Mutating a minibinder against a Hymenobacter methyltransferase domain-containing protein

The target is a methyltransferase domain-containing protein from Hymenobacter.

Target sequence: MPPTLPDSGFDRVAAFYDPLAQLVYGRALLAAQQAALVAGLPAGAPRVLVIGGGTGWVLTEVLRQRPWAQVLYLEASPRMLDRARRQVPTGAAAQVEFRLGTEATLDPAERFEVIVTFFLLDLFEAGRLRRLVARLHQARQPNAPWLLADFAAPRTWWQRGLLAAMYGFFRATTGISARSLPPIHQTMASLGLRPVQEQRFFGGMVEAVVWQ

Starting binder sequence: DDDDDDWSSPKFYLKRFQMQYFSIFLYEAEQFLKKNPGNLKAFIEFIISFLPRFLEDYKKQKKELE

The two are predicted to dock like this:
């Protein structure tokens, strides 16, 4: 619940870290994540890596679709990891390992039947992206699908304009900006991964991709 | 470049926060343009109203992490 602010109109921005506010904020993001999971989660009781999963919606959805999944939930933000712990149903606690850290904490022998990266890869510069993707690729069992949901390059002139205006807006006011999306598709392809299913959302500005 | 290498860092958390606000902005802008087609003045007022919300939340997150 937001604090007792005088103007309830601005409570909605502050409440973006509230579960109910996430529904409004995350419609395109949620749809992409769900599409990737529906398309790519292996049947049965898969060994799943969720890396950079944030506050945990992905975890609850994985367990809903695959009640017997065994999940490593790897998250480098203690704040986000703590929120994700609170999302786990009591009956599923034995199925989930919560690990604070980056891909550097993965044991060299650990292998996963599916890799899940949702709204994580877009945040890295190309060099760091290549190292991250290479390390996660090493953690795949043979032919393990890799489920991606992230922002995609705009397809239309008005989407490019909207994106440019937003970047210009953030740069002018705060100095915070990524200027371009990193080369995720090129990086995945360089390791021999192919997109076997693709869907786009929010006018094509968000994508869900199953890589295999 | 060192903070890009350490996605456990507070600076990287702020990048994740920034991208979340980007998705909020895109969604709200699209809904606004659907409701107010061709009304440039109203769209500018919308953008002006969005900026303080983002700045306040971003500064709060940055201060709490530093």
């Amino acid at each position: 619940m937001p604090p007792t602010l005088p103007d309830s109109g601005f409570d909605r921005v502050a409440a973006f870290y509230d579960p109910l506010a996430q529904l409004v904020y995350g419609r395109a993001l949620l749809a992409a994540q769900q599409a990737a999971l529906v398309a790519g989660l292996p049947a049965g009781a898969p060994r799943v890596l969720v890396i950079g999963g944030g506050t945990g919606w992905v975890l609850t959805e994985v367990l809903r679709q695959r009640p017997w999944a065994q999940v490593l939930y790897l998250e480098a933000s203690p704040r986000m990891l703590d929120r994700a712990r609170r999302q786990v149903p009591t009956g599923a606690a034995a199925q989930v390992e919560f690990r604070l850290g980056t891909e550097a904490t993965l044991d060299p022998a650990e292998r996963f039947e599916v890799i899940v990266t949702f709204f994580l890869l877009d945040l890295f510069e190309a060099g760091r992206l290549r190292r991250l993707v290479a390390r996660l690729h090493q953690a795949r069992q043979p032919n393990a699908p890799w489920l991606l949901a992230d922002f995609a390059a705009p397809r239309t002139w008005w989407q490019r304009g909207l994106l440019a205006a937003m970047y210009g807006f953030f740069r002018a006011t705060t100095g915070i900006s990524a200027r371009s999306l990193p080369p995720i598709h090129q990086t995945m392809a360089s390791l021999g991964l192919r997109p076997v299913q693709e869907q786009r959302f929010f006018g094509g500005m968000v994508e869900a991709v199953v890589w295999q | 470049d060192d903070d890009d290498d350490d996605w456990s860092s507070p600076k990287f958390y702020l990048k994740r926060f920034q991208m979340q606000y980007f998705s909020i902005f895109l969604y709200e802008a699209e809904q606004f343009l659907k409701k107010n087609p061709g009304n440039l003045k109203a769209f500018i007022e919308f953008i002006i109203s969005f900026l303080p919300r983002f700045l306040e939340d971003y500064k709060k997150q940055k201060k709490e992490l530093e």

All structures and effects on binding described here come from computational prediction, not laboratory measurement.

What does Ser23Ala, in the binder's first helix, do to the starting design?

Result: The mutant is a far better predicted binder and becomes the reference, the design on which further mutations are made. Ser23 lies against target Leu29 and Phe151, whereas alanine only grazes these and target Ala28 in a shifted pose. Taking a hydroxyl out of greasy surroundings probably spares the cost of stripping away its water.

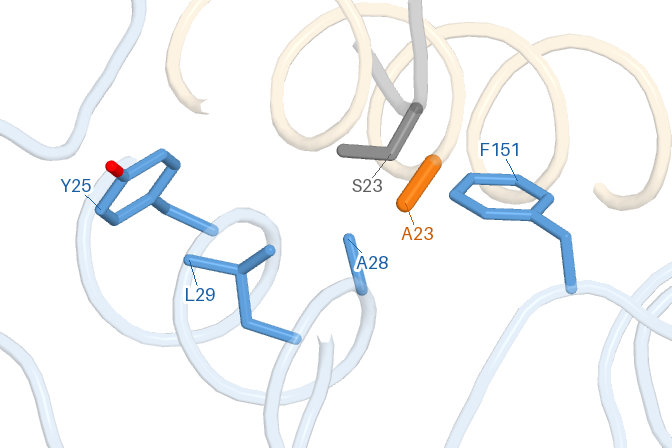
Ser23Ala near target Tyr25, Ala28, Leu29 and Phe151, with the old side chain gray, the new one orange and target residues blue. In every panel, a dashed line is a polar contact in that particular model; the text follows the consensus of the predictions, so the two can differ.

How do Tyr27Glu in the first helix and Asp57Glu in the second fare together?

Result: The pair is inferior by the score and is dropped. Tyr27 covers target Val24, Arg27, Ala28 and Phe202. Glutamate retains Arg27 and Phe202 and hydrogen-bonds to the Ala28 backbone, but loses Val24. Binder position 57 has no lasting contact either way, so the missing aromatic ring is the likelier cause, though neither mutation is tested alone.

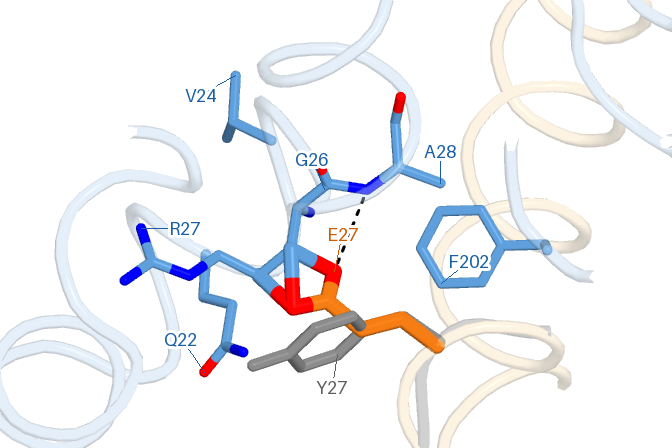
Tyr27Glu near target Val24, Arg27, Ala28 and Phe202.

What follows from the adjacent first-helix mutations Arg16Val and Phe17His?

Result: They are expected to reduce affinity greatly, and the reference stands. Arg16 forms a salt bridge with target Glu75, hydrogen-bonds to the Gly52 backbone and rests against Met80 and Leu123. Valine keeps only Leu123. Binder His17 reaches target Val13, where phenylalanine had no regular partner, and the pose moves. Losing arginine's polar network is a plausible explanation, but histidine may contribute.

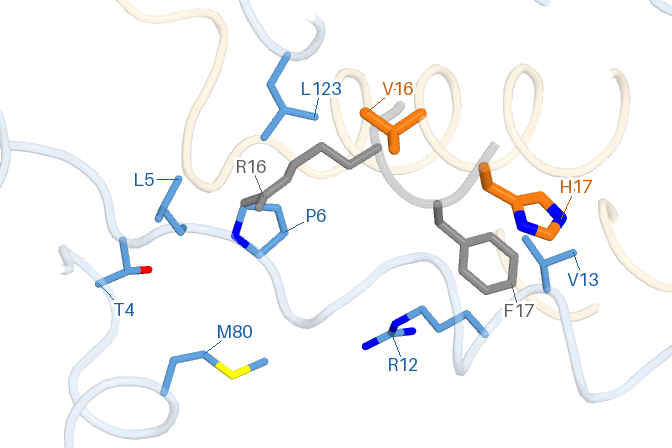
Arg16Val and Phe17His with target Arg12, Val13, Met80 and Leu123.

How does Tyr13Glu, early in the first helix, compare with the reference?

Result: It is a poorer predicted binder and is not kept. Tyrosine's contact with target Met80 gives way to a hydrogen bond with Ser77 and a salt bridge with Arg79, and the binder repositions. These polar links, which compete with water, apparently do not repay the lost ring packing.

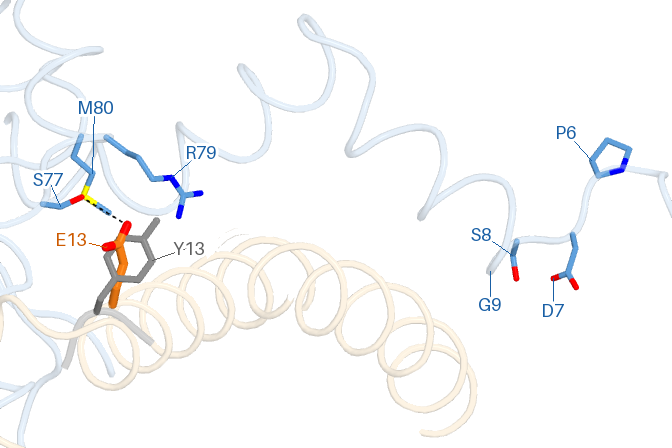
Tyr13Glu beside target Ser77, Arg79 and Met80.

What is the effect of Trp7Met, in the binder's N-terminal loop?

Result: This mutant is superior by the score and becomes the reference. Tryptophan touches target Ile51, Gly52, Ala76, Thr102, Leu120 and Phe124 and hydrogen-bonds to Glu103. Methionine retains just Thr102 and Phe124, so the local contacts do not explain the gain. A slimmer, flexible side chain may let the binder settle differently: the pose changes, and binder Lys15 gains a hydrogen bond to the backbone of target Leu123.

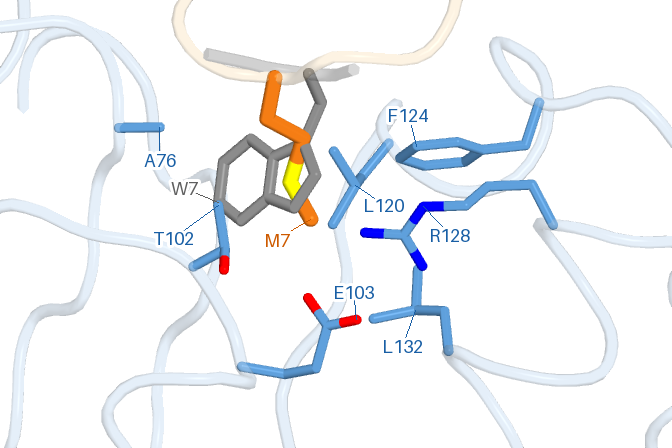
Trp7Met among target Ala76, Thr102, Glu103, Leu120 and Phe124.

What happens with Phe54Ala, in the second helix?

Result: The mutation is computed to be highly unfavorable and is discarded. Phe54 sits against target Phe169, Phe170 and Thr174, while alanine holds no consistent contact and the pose alters. This largely aromatic patch seems to need a substantial side chain over it.

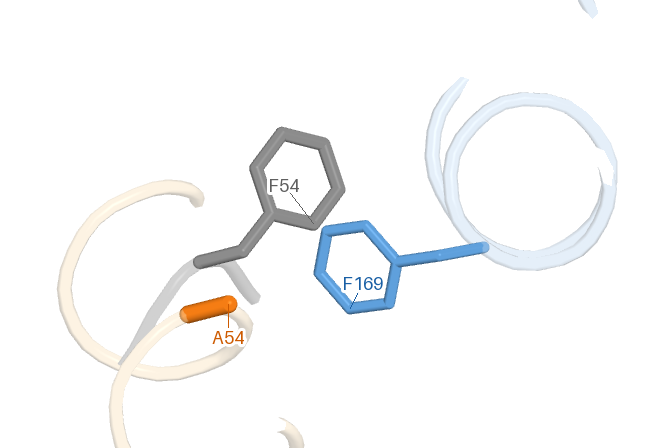
Phe54Ala and target Phe169, with the old binder overlaid on the new pose.

How does the design respond to Glu30Tyr, farther along the first helix?

Result: Predicted binding is about the same, so the reference stays. Both side chains meet target Phe202, and tyrosine adds Gly203. As the pose adjusts, binder Tyr13 gains a hydrogen bond to target Glu75 but leaves Met80. These exchanges bring no clear net benefit.

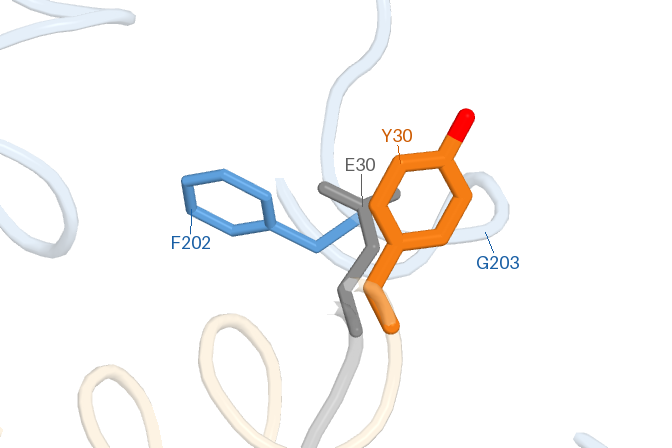
Glu30Tyr beside target Phe202 and Gly203.

What does Asp4Glu do in the N-terminal loop?

Result: It is computed to be roughly neutral and is not adopted. Aspartate has no stable partner, while the longer glutamate reaches target Ile176. Binder Lys15 loses its own contact with that residue, so one contact may simply replace another.

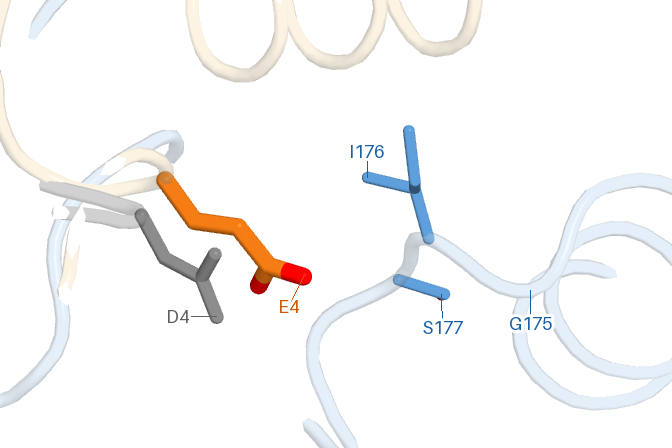
Asp4Glu near target Gly175, Ile176 and Ser177.

How does Lys15Leu, in the first helix, fare?

Result: The mutant is a much poorer predicted binder, and lysine stays. Lys15 hydrogen-bonds to the backbone of target Leu123 and leans on Ile176. Leucine touches both, plus target Phe170, but its side chain cannot donate a hydrogen bond. In the shifted pose, binder Asp5 and Gln18 also lose bonds to the target backbone. Lysine's polar tip may help seat this whole region.

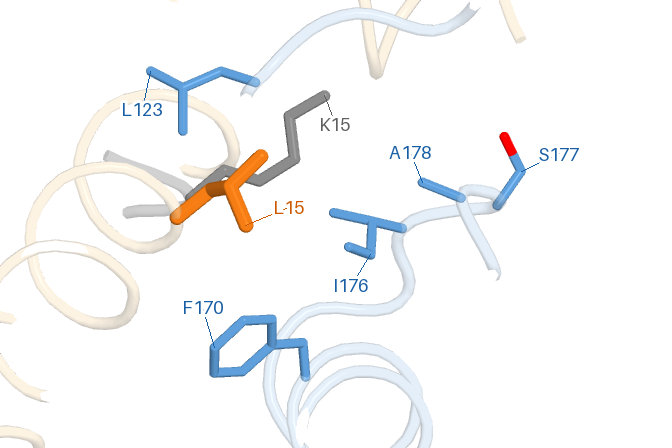
Lys15Leu among target Leu123, Phe170 and Ile176.

What comes of combining Lys11Gln in the first helix with Phe54Leu in the second?

Result: The combination is far inferior by the score and is set aside. Glutamine loses the contact of Lys11 with target Ile176. Leu54 keeps target Phe170 but trades Phe169 and Thr174 for target Phe16 and Tyr17 as the binder moves. Together with Phe54Ala, this suggests that the aromatic ring matters, although the change at position 11 may share the blame.

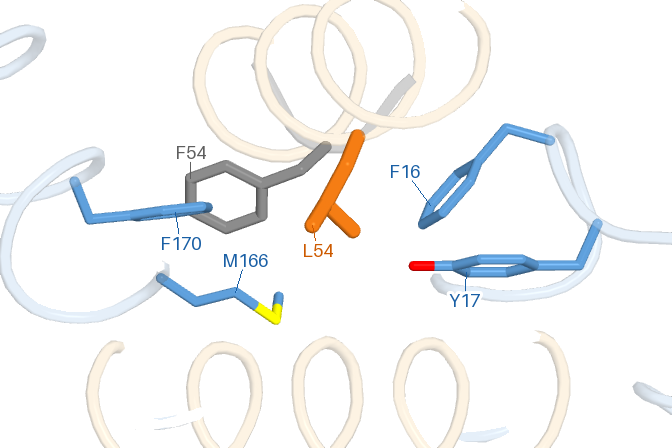
Phe54Leu with target Phe16, Tyr17, Met166 and Phe170, the old binder superimposed on the new pose.

What is the outcome of Leu51Met, in the second helix?

Result: Expected affinity hardly changes, and the reference keeps leucine. Either residue lies against target Phe169, which suggests that hydrophobic side chains of this size can do the same job here.

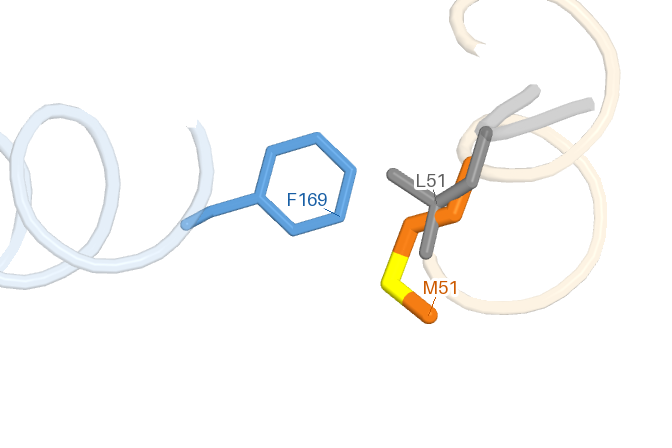
Leu51Met beside target Phe169.

How does Lys15Arg, in the first helix, compare with the reference?

Result: The two are about level by the score, so lysine remains. Arginine preserves both the hydrogen bond to the backbone of target Leu123 and the contact with Ile176. Set beside the leucine mutant, this points to a preference for a long, positively charged hydrogen-bond donor.

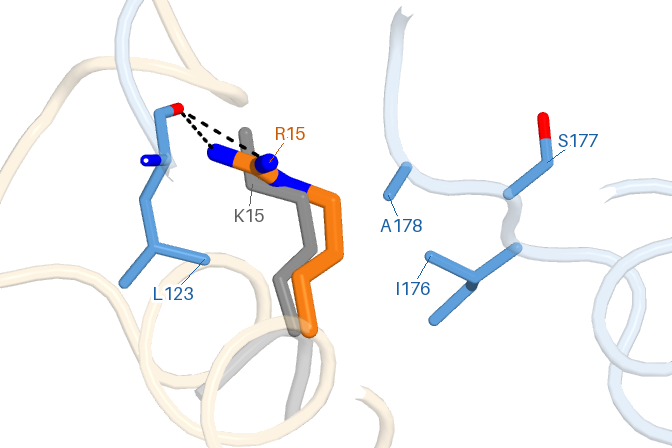
Lys15Arg near target Leu123, Ile176, Ser177 and Ala178.

What happens when Arg16Lys in the first helix accompanies Leu51Asp in the second?

Result: A large drop in affinity is predicted, and neither mutation is kept. Although still positive, Lys16 loses the links to target Glu75, Gly52 and Met80, holding only Leu123. Asp51 gives up target Phe169, and the pose changes. Arginine's reach and forked hydrogen-bonding group may be needed, a charge may suit the aromatic patch poorly, or both may be true.

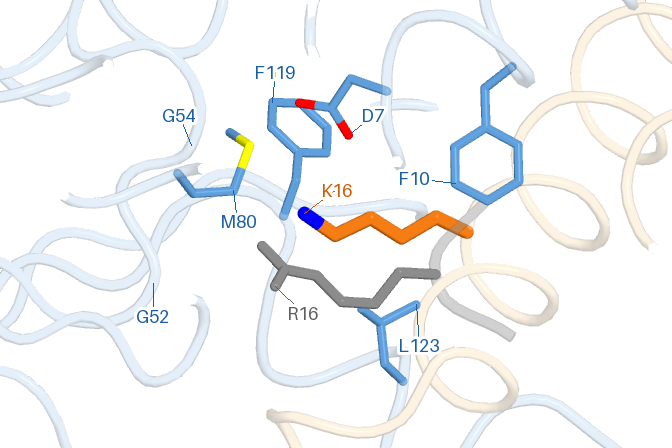
Arg16Lys with target Gly52, Met80, Phe119 and Leu123.

What does Gln61Glu, in the second helix, do?

Result: Predicted binding is essentially unchanged, as is the reference. Glutamine has no persistent contact, and glutamate forms a salt bridge with target Arg79. The pair is probably exposed to water, where attraction between charges is weak.

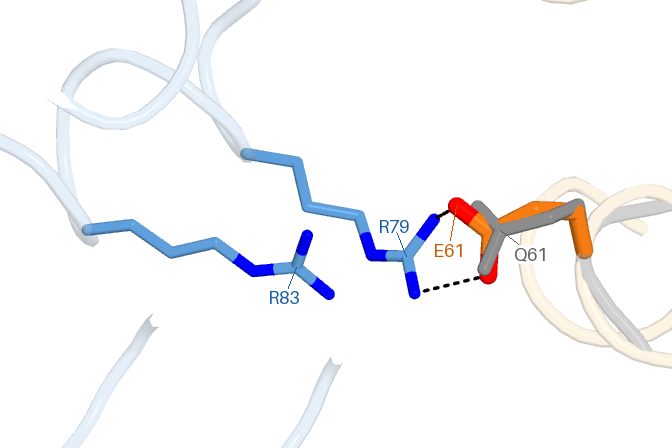
Gln61Glu near target Arg79 and Arg83.

How does Asp4Glu in the loop fare alongside Gln18Ala in the first helix?

Result: The pair is expected to enhance affinity, and this mutant becomes the reference. Ala18 still touches target Phe170 but gives up glutamine's hydrogen bonds to Thr174 and the Ile176 backbone. Glu4, unlike aspartate, lies against target Ile176 and Ser177 and hydrogen-bonds to the serine's side chain and backbone. Since Asp4Glu alone is neutral, the gain appears to require Gln18Ala, either in itself or because it makes room for the glutamate.

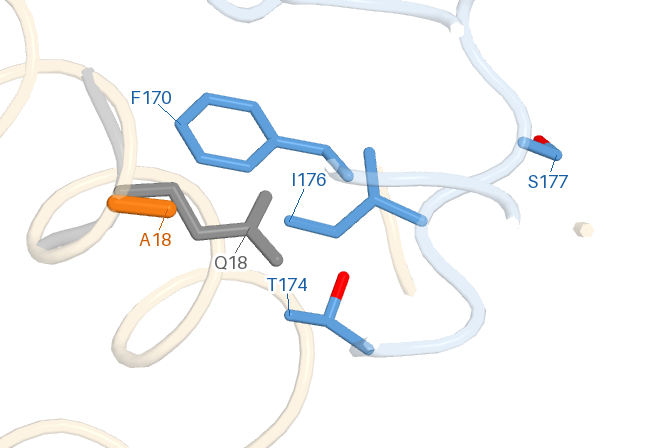
Gln18Ala among target Phe170, Thr174, Ile176 and Ser177.

What is the effect of Glu30Asp in the first helix with Asp57Ala in the second?

Result: The mutant is a comparable predicted binder and is not carried forward. Asp30 maintains the contact with target Phe202, and binder position 57 still has no regular partner. Binder Arg16 loses its salt bridge with target Glu75 but bonds to the Phe118 backbone, while binder Tyr13 bonds to Glu75, so these changes may offset one another.

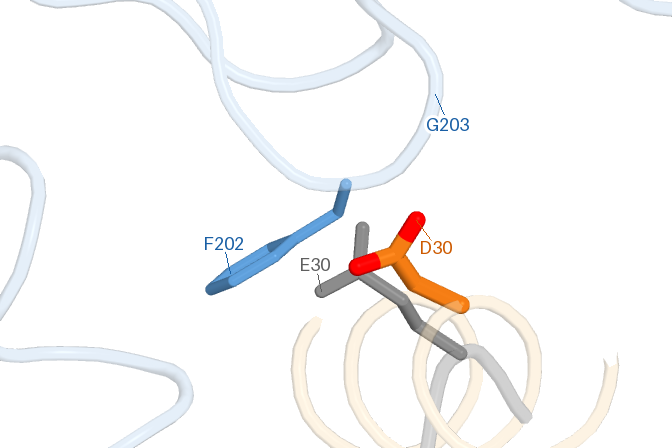
Glu30Asp beside target Phe202 and Gly203.

What does Gln61Glu do in the second helix of the present reference?

Result: It is computed to make little difference, and glutamine stays. Gln61 only brushes target Phe16, and glutamate finds no steady partner. Its earlier salt bridge with target Arg79 does not recur, consistent with a position at the fringe of the interface.

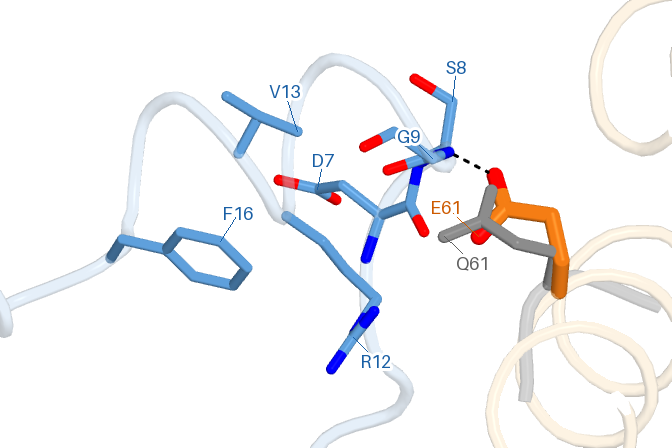
Gln61Glu with target Arg12, Val13 and Phe16.

The best design overall carries Asp4Glu, Trp7Met, Gln18Ala and Ser23Ala. It is a far better predicted binder than the starting design, and its interface is modelled with confidence.

Final binder sequence: DDDEDDMSSPKFYLKRFAMQYFAIFLYEAEQFLKKNPGNLKAFIEFIISFLPRFLEDYKKQKKELE

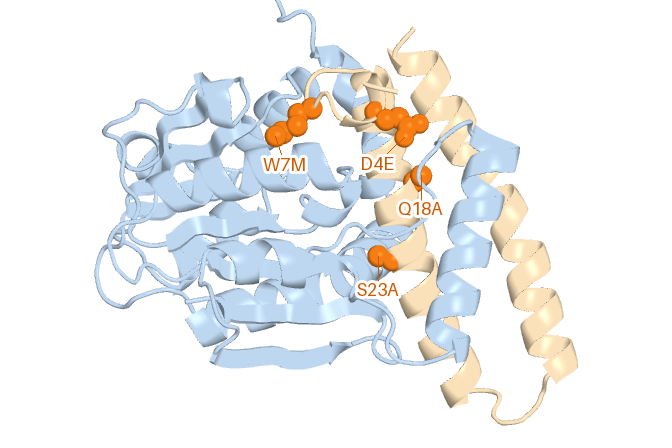
The whole final complex, with the target pale blue, the binder pale orange and side chains that differ from the start as orange spheres.

For this target, the predictions favor a broad hydrophobic face secured by a few polar links. In the first helix, binder Phe12 meets target Leu120, Leu123 and Phe124, and binder Met19, Phe22 and Leu26 gather around target Phe151, though none of these is tested by mutation. Small, nonpolar alanine is favored at binder position 23 and flexible methionine at 7. Alanine at 18 works in company with glutamate at 4. In the second helix, the predictions favor phenylalanine at 54 and leucine or methionine at 51, over the patch around target Phe169.

The favored polar links are lysine or arginine at binder position 15, bonding to the backbone of target Leu123, and probably arginine at 16, reaching target Gly52 and Glu75. Tyrosine is preferred to glutamate at binder position 13, and probably at 27, while positions 30, 57 and 61 look tolerant. The predictions argue against trading aromatic packing for acidic side chains, shrinking binder Phe54, placing a hydroxyl at position 23, or replacing the donor at position 15 with a purely hydrophobic residue.